Interviewer: The target is a DUF771 domain-containing protein: MSERITVELSSKSIDKIVELLEPRVIAKLQSDRKTMIEDTVNRIINLNEFNKKYVKKTPDWIKQNIFYEFKPSWVEDIHPGKGKAFRIHEDEASQWMKEHRHEIDWNAKTI

The starting binder is an antibody Fv: VH: QITLKESGPTLVKPTQTLTLTCTVSGFDLTRPAVHWIRQPPGKALEWLGVIFRNGSPTYNAAFMSRLTITKDNSKNQVVLTMNNMDPVDTATYYCARVITPEEKSDYWGQGTLVTVSS VL: DIQMTQSPSSLSASVGDRVTITCKASQDIDSYLAWYQQKPGKAPKLLIYDASSRATGVPDRFSGSGYGTDFTFTISSLQPEDIATYFCQQDQYSHLTFGQGTKLEIK

Predicted starting complex, target first:
């Protein structure tokens, strides 16, 4: 008996078809799931998007009251220089905001 | 473990200044914000203000003209000062660390009842 | 300021009943809503944070749901020790505001 493929209209045929295709289906599903997870985890956003989604203040307010105060590891460079965009790792930033928003002085003014 | 405890006078005369001290243990004040919250007998909780890790306070607008919150990190103390006390200010006063989602908890002092009466 | 309106103000139920308390915010507070239990002479005890997350050591019979302005707190099977006043509390920003409370009694 071939270990890979036998095709019958019976229950045995169906079981054999599943056996032969299952490794490819599993591999495809695992690959698709891994890609979806990586896309979600690896999203990088700029300062304007971070403000719009999570803070709703101004870019300068965020720098003074979040970035310089807490020096979060999820911002690649809190001083990127003139003309360079901030690179913010969104999944970590979102989680940090949930855990630490109570430590932020929301009434602080931009200096 | 983490504890907060309010201390100070339990009886204050009208127009006098109330000073309450929150003494913390099990953490230092360079980390979390500390809130002051009061509860008049039989009534809802009222938020008074907060002091942040950097020593900046924020106050409820209804109280800000007579309220001062300070802290001394070396003594693990947060101090509430409220001027011009009135009988309507009679309440149990709490200091608290509000929710820490990483610990899935908050921390409140047991509260101290302050009565304002002649 | 964000106002929190809680309903009902008092409630009487039997052991084993499902109890539901609602809280409405005057503006969108996302999911930044907590539920507290307070027994006479005691400080409030946190039960639910972020609208639906149970605090450490809180029994499974306590749950919360909601987003935006409308929030619900549920005790799935009321126990004798659940006699207390229950408060919602928003913490979207540093200024905390509390519901007026629901006094829960056992028949």
């Amino acid at each position: 008996m071939s270990e890979r493929i036998t095709v019958e209209l019976s229950s045995k045929s169906i079981d054999k078809i599943v056996e032969l295709l299952e490794p490819r289906v599993i591999a495809k599903l695992q690959s698709d799931r891994k890609t979806m997870i990586e896309d979600t985890v690896n999203r990088i956003i700029n300062l304007n998007e971070f403000n719009k989604k999570y803070v709703k203040k101004t870019p300068d307010w965020i720098k003074q009251n979040i970035f310089y105060e807490f020096k979060p590891s999820w911002v690649e460079d809190i001083h990127p220089g003139k003309g360079k965009a901030f690179r913010i790792h969104e999944d970590e930033a979102s989680q940090w905001m949930k855990e630490h928003r109570h430590e932020i002085d929301w009434n602080a003014k931009t200096i | 473990q983490i504890t907060l405890k309010e201390s100070g006078p339990t009886l204050v005369k009208p127009t006098q200044t109330l000073t309450l001290t929150c003494t913390v243990s099990g953490f230092d004040l360079t980390r979390p914000a500390v809130h002051w919250i009061r509860q008049p007998p039989g009534k809802a909780l009222e938020w008074l203000g907060v002091i942040f890790r950097n020593g900046s306070p924020t106050y409820n607008a209804a109280f800000m003209s007579r309220l001062t919150i300070t802290k001394d990190n070396s003594k693990n103390q947060v101090v509430l000062t409220m001027n011009n006390m009135d009988p309507v200010d009679t309440a149990t006063y709490y200091c608290a660390r509000v929710i820490t989602p990483e610990e899935k908890s908050d921390y409140w002092g047991q509260g101290t009842l302050v009565t304002v009466s002649s | 300021d964000i106002q929190m309106t809680q309903s009902p103000s008092s409630l009487s139920a039997s052991v084993g009943d499902r109890v539901t308390i609602t809280c409405k915010a005057s503006q969108d507070i996302d999911s930044y809503l907590a539920w507290y239990q307070q027994k006479p002479g005691k400080a409030p005890k946190l039960l639910i944070y972020d609208a639906s997350s149970r605090a450490t050591g809180v029994p499974d019979r306590f749950s919360g749901s909601g987003y935006g302005t409308d929030f619900t707190f549920t005790i799935s099977s009321l126990q004798p020790e659940d006699i207390a006043t229950y408060f919602c509390q928003q913490d979207q920003y540093s200024h905390l505001t509390f519901g007026q409370g629901t006094k829960l009694e056992i028949k």

Where is the site?

Designer: It spans helical target residues, including E69, F70 and K98 to E103, and loop residues K56 and I104 to N107. Binder positions carry VH or VL, numbered sequentially along each chain. Every structure and shift in binding here is computed, not measured.

Interviewer: The start has no reliable pose, so its contacts are unknown. After VH F52->Y/VL Y32->I, in CDR-H2 and CDR-L1, does it attach better?

Designer: No, it is predicted to attach less well. The pose remains unsettled, so no contacts explain why.

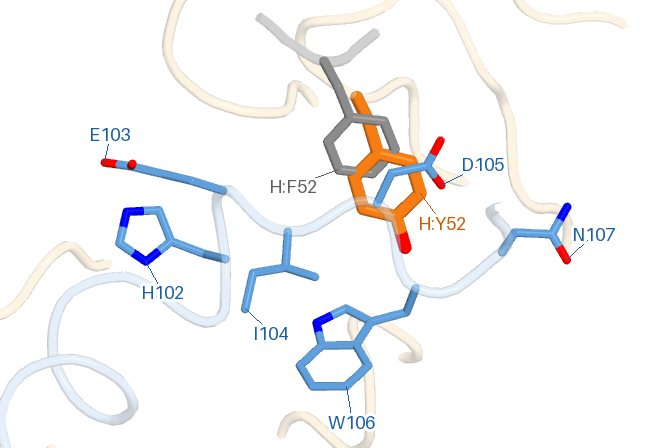
VH F52->Y is shown near target H102 to N107, with the old side chain gray, the new one orange and target residues blue. Here and below, any dashes link polar atoms that lie close in one sampled model; a bond that most other predictions lack is treated as absent in the text.

Interviewer: Should VL S94->K, in CDR-L3, be avoided?

Designer: Yes, predicted binding drops. Without a dependable pose, I cannot say whether lysine's length or its charge is responsible.

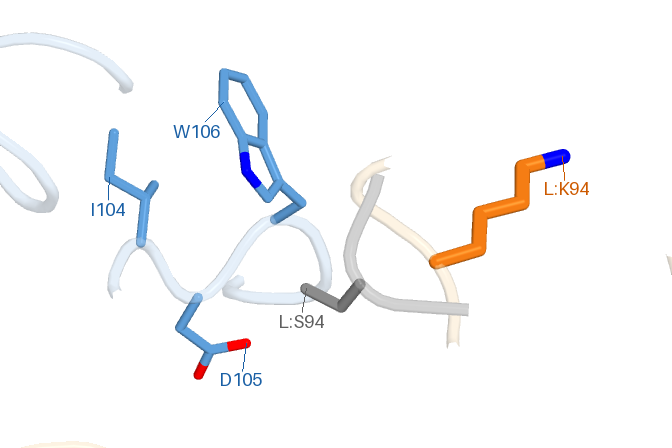
VL S94->K is shown near target I104, D105 and W106.

Interviewer: Would VL D91->Y/VL S94->G, in the same loop, disrupt binding?

Designer: No, it greatly enhances predicted binding and becomes the working design. A pose emerges, with VL Y91 against target R101 and H102, and VL G94 grazing target W106. An aromatic ring suits the flat faces of arginine and histidine, while glycine may give the loop room. Neither change can take sole credit.

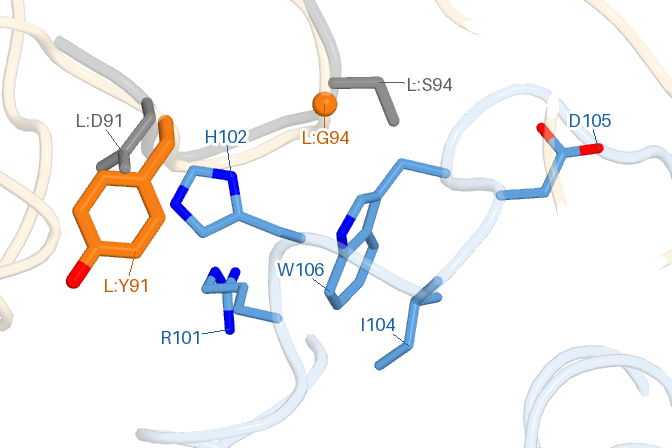
VL D91->Y/VL S94->G is shown with target R101, H102 and W106.

Interviewer: VH P101, in CDR-H3, rests on target H100, and VL Y91 on target R101 and H102. Claim: VH P101->G/VL Y91->N binds about as well as the working design. True or false?

Designer: False; it is predicted to bind far worse, with no reliable pose. Losing proline's rigidity, tyrosine's broad surface, or both could account for that.

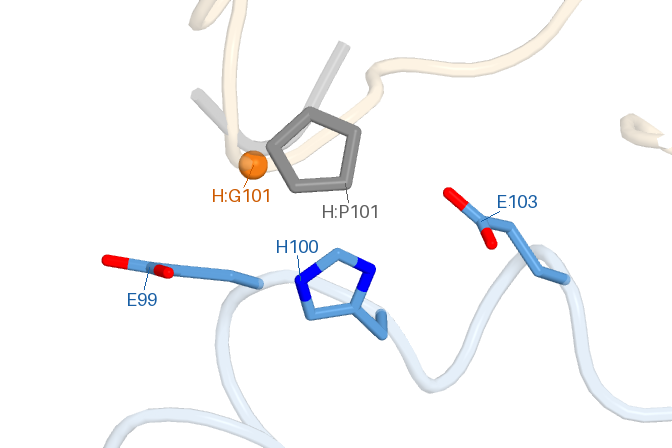
VH P101->G is shown beside target E99, H100 and E103.

Interviewer: VH K104 brushes target Q95 and E99, while VL Y93 lies against target W106. Does VH K104->G/VL Y93->F improve attachment?

Designer: No, modelled attachment weakens. VL F93 still meets the tryptophan, but VH G104 has no lasting contact. Elsewhere in CDR-H3, VH P101 leaves target H100, and VH E102 nears the like-charged target E99. Those costs may outweigh new hydrogen bonds to target H100 and H102.

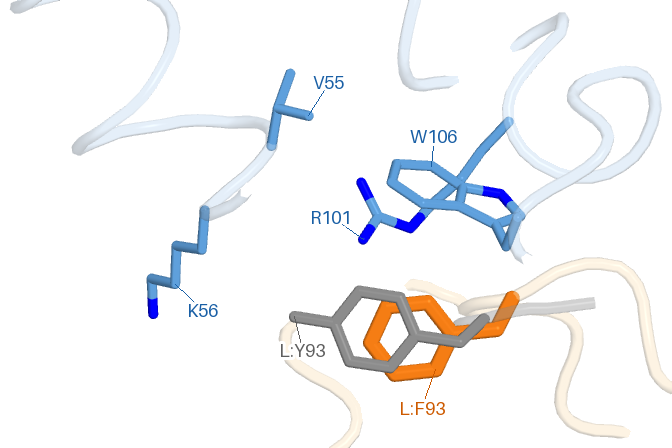
VL Y93->F is shown with target K56, R101 and W106.

Interviewer: VH V98, in CDR-H3, sits against target H102. Should VH V98->G be avoided?

Designer: Yes, computed binding drops. Glycine hardly reaches the histidine, and the pose shifts: VH R31 gains a salt bridge to target E103, while VH F52 trades target E103 and I104 for W106. Valine's bulk probably helps seat the binder.

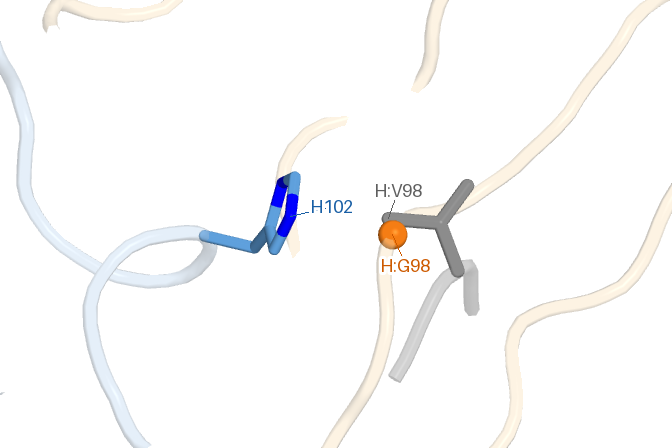
VH V98->G is shown beside target H102.

Interviewer: VH F52 covers target E103, I104 and D105, and VL Y93 meets target W106. Would VH F52->N/VL Y93->M disrupt binding?

Designer: Yes, predicted binding is severely disrupted, and the pose becomes uncertain. Removing both rings probably costs packing, though this step cannot separate their contributions.

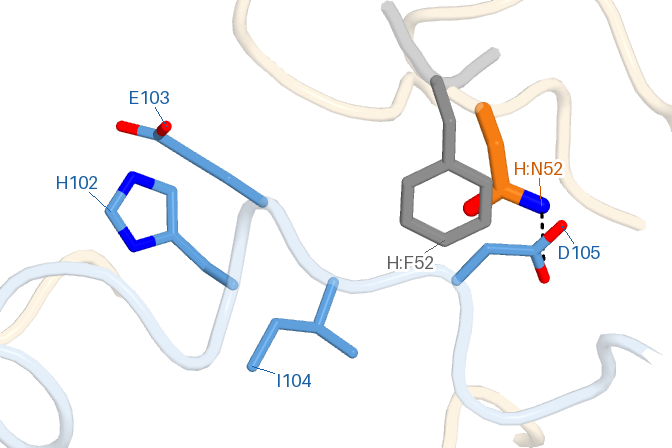
VH F52->N is shown with target H102 to D105.

Interviewer: Claim: VH F52->L alone, at that same patch, leaves binding about equal. True or false?

Designer: False; it is predicted to bind worse. Leucine retains target E103 and D105 but misses I104. VL H95 loses its hydrogen bond to target N107, although VL Y91 gains one to the target's K98 backbone. Hydrophobicity alone seems not to replace the ring.

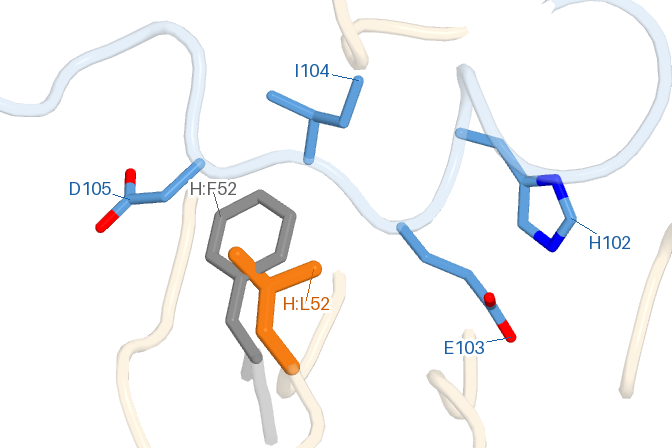
VH F52->L is shown with target H102 to D105.

Interviewer: Does the binder attach better if that ring gives way to isoleucine, VH F52->I?

Designer: No, it is expected to attach far less well, with no settled pose. Isoleucine branches closer to the backbone than leucine, which may fit poorly where a flat ring lies.

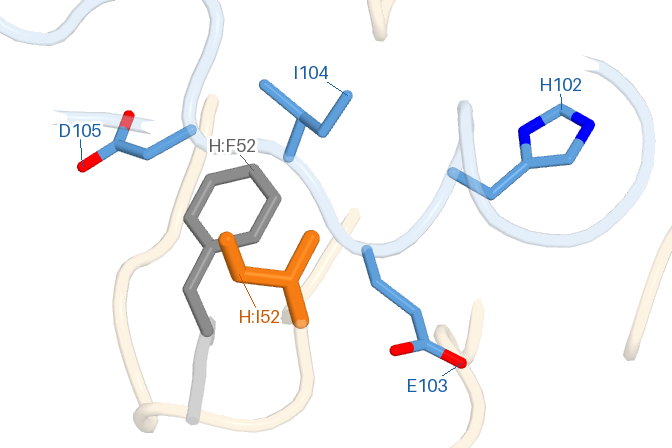
VH F52->I is shown with target H102 to D105.

Interviewer: VH H35, in CDR-H1, grazes target H102, and VH S56, in CDR-H2, hydrogen-bonds to target D105. Should VH H35->Q/VH S56->Y be avoided?

Designer: Yes, predicted binding drops sharply, leaving no trustworthy pose. Tyrosine may be too large for serine's polar contact, but replacing the histidine could also matter.

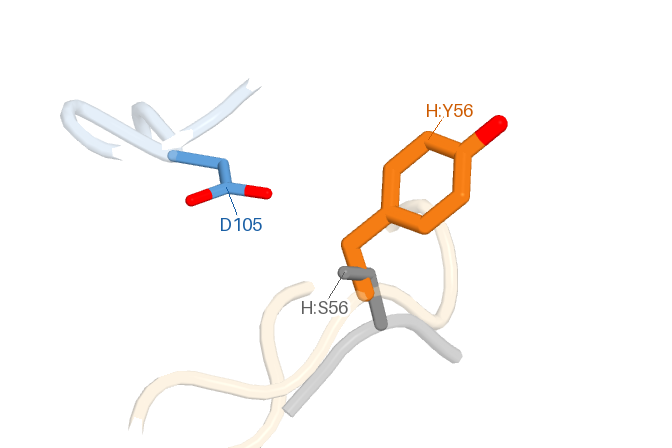
VH S56->Y is shown beside target D105.

Interviewer: VH R31 lightly contacts target E103, as VL G94 does target W106. Would VH R31->K/VL G94->K disrupt binding?

Designer: Yes, modelled binding falls steeply and the pose is unresolved. The VH change preserves charge, and lysine at VL 94 also hurts the starting design, so I suspect the VL change, without proof.

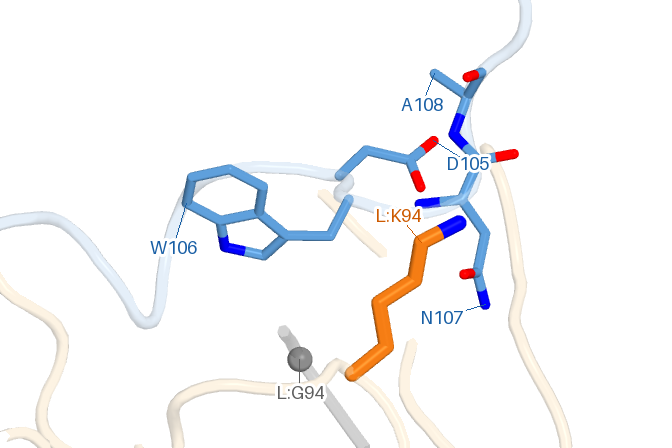
VL G94->K is overlaid on the working design's pose, near target D105 to A108.

Interviewer: VL Y91 meets target R101 and H102, with VL G94 skimming target W106. Claim: VL Y91->D/VL G94->A binds about equally. True or false?

Designer: False; it is predicted to bind far worse, without a clear pose. Restoring aspartate removes the aromatic surface, and even alanine might restrict a loop shape that glycine allows.

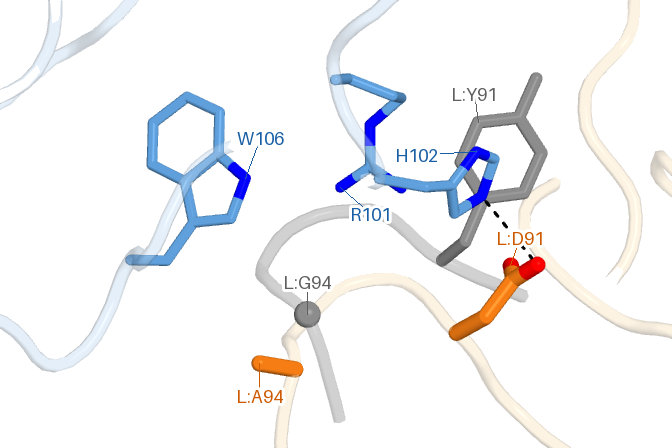
VL Y91->D/VL G94->A is shown with target R101, H102 and W106.

Interviewer: At those same contacts, does VL Y91->R/VL G94->E make the binder attach better?

Designer: No, computed attachment is much poorer, again with no dependable pose. Arginine may repel target R101, and glutamate may crowd the space that glycine leaves.

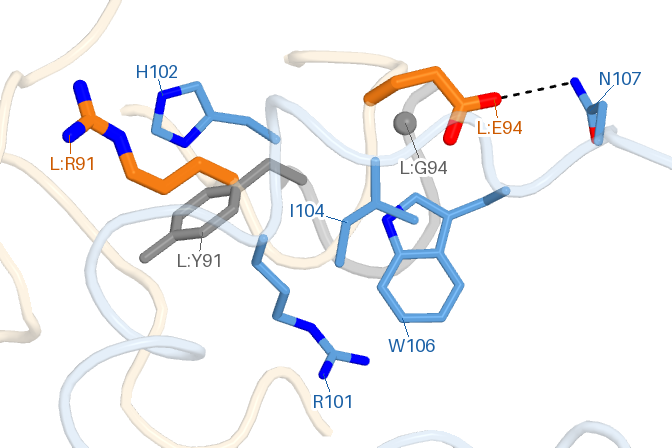
VL Y91->R/VL G94->E is shown with target R101, H102, W106 and N107.

Interviewer: VH N54, in CDR-H2, just reaches target E69, and framework residue VL Y49 brushes target K98. Should VH N54->R/VL Y49->F be avoided?

Designer: Not necessarily; it is predicted to be neutral, though it is not carried forward. VH R54 lies against target E69, forming a salt bridge, and hydrogen-bonds to target N65. VL F49 still brushes the lysine. The new polar contacts may only repay the cost of shedding water.

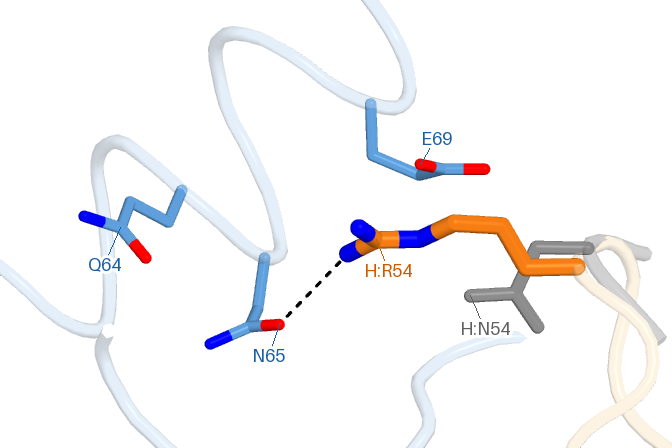
VH N54->R is shown with target Q64, N65 and E69.

Interviewer: Neighbouring VH R53 rests on target E69 and F70, forming a salt bridge with the glutamate. Would VH R53->K disrupt binding?

Designer: Yes, predicted binding weakens. Lysine keeps those contacts and adds a hydrogen bond to the target's E69 backbone, so the contacts do not explain the loss.

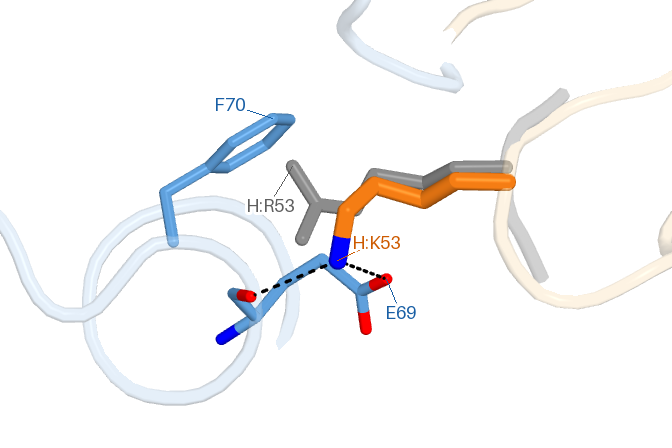
VH R53->K is shown beside target E69 and F70.

Interviewer: VH I99, in CDR-H3, leans on target H102. Claim: VH I99->Q and the working design bind about equally. True or false?

Designer: False; the variant is predicted to bind better and becomes the working design. Glutamine keeps the packing and hydrogen-bonds to target H102 and the target's K98 backbone. VH P101 also gains contact with target E103. The amide probably satisfies polar partners that isoleucine can only cover.

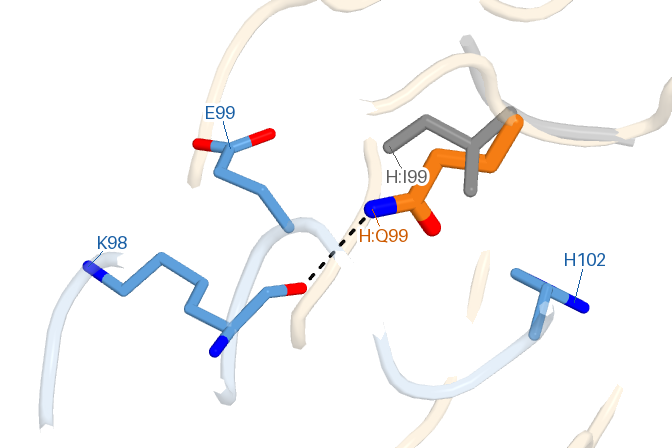
VH I99->Q is shown with target K98, E99 and H102.

Interviewer: VL S31, in CDR-L1, has no consistent target contact. After VL S31->D, does the binder attach better?

Designer: No, it is predicted to attach far less well. Aspartate forms a salt bridge with target K98, but VH Q99 loses its bond to that residue's backbone. The VH A33 backbone bond to target E103 and VH P101 packing against target H100 also go, while VH T58 picks up target N107. The new charge pair may pull the interface out of alignment.

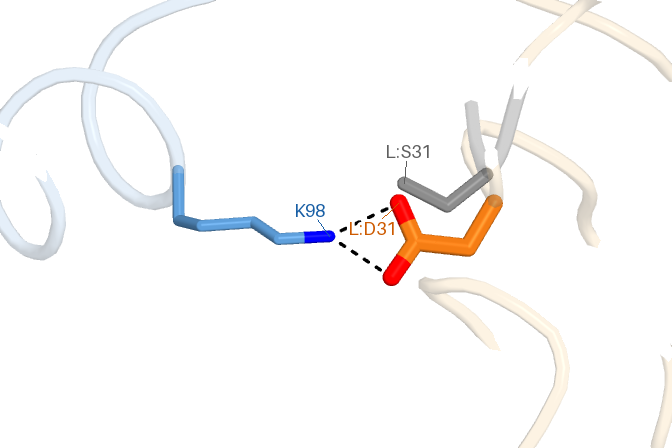
VL S31->D is shown beside target K98.

Interviewer: Which design is best overall?

Designer: The one carrying VH I99->Q/VL D91->Y/VL S94->G. It is predicted to bind far better than the start, with moderate confidence in its interface.

Its sequence is: VH: QITLKESGPTLVKPTQTLTLTCTVSGFDLTRPAVHWIRQPPGKALEWLGVIFRNGSPTYNAAFMSRLTITKDNSKNQVVLTMNNMDPVDTATYYCARVQTPEEKSDYWGQGTLVTVSS VL: DIQMTQSPSSLSASVGDRVTITCKASQDIDSYLAWYQQKPGKAPKLLIYDASSRATGVPDRFSGSGYGTDFTFTISSLQPEDIATYFCQQYQYGHLTFGQGTKLEIK

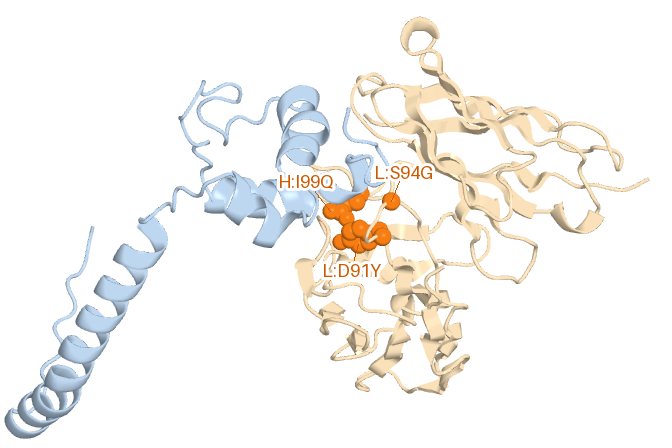
The whole final complex is shown with the target pale blue, the binder pale orange and side chains differing from the start as orange spheres.

Interviewer: What does this target want from a binder?

Designer: The predictions favor close packing around target R101 and H102, backed by hydrogen bonds: tyrosine at VL 91, valine at VH 98 and glutamine at VH 99. Along target E103 to W106, they favor phenylalanine at VH 52. Paired changes also support, less directly, glycine at VL 94, tyrosine at VL 93 and proline at VH 101. Around that core, modelled salt bridges join VH R53 to target E69, VL D30 to target K56, and VL D50 to target K98.

They argue against removing the rings at VH 52 or VL 91, enlarging VL 94, putting glycine at the CDR-H3 contacts, or using lysine at VH 53. An extra salt bridge is no guarantee of better predicted binding, particularly when existing hydrogen bonds and packing are lost with it.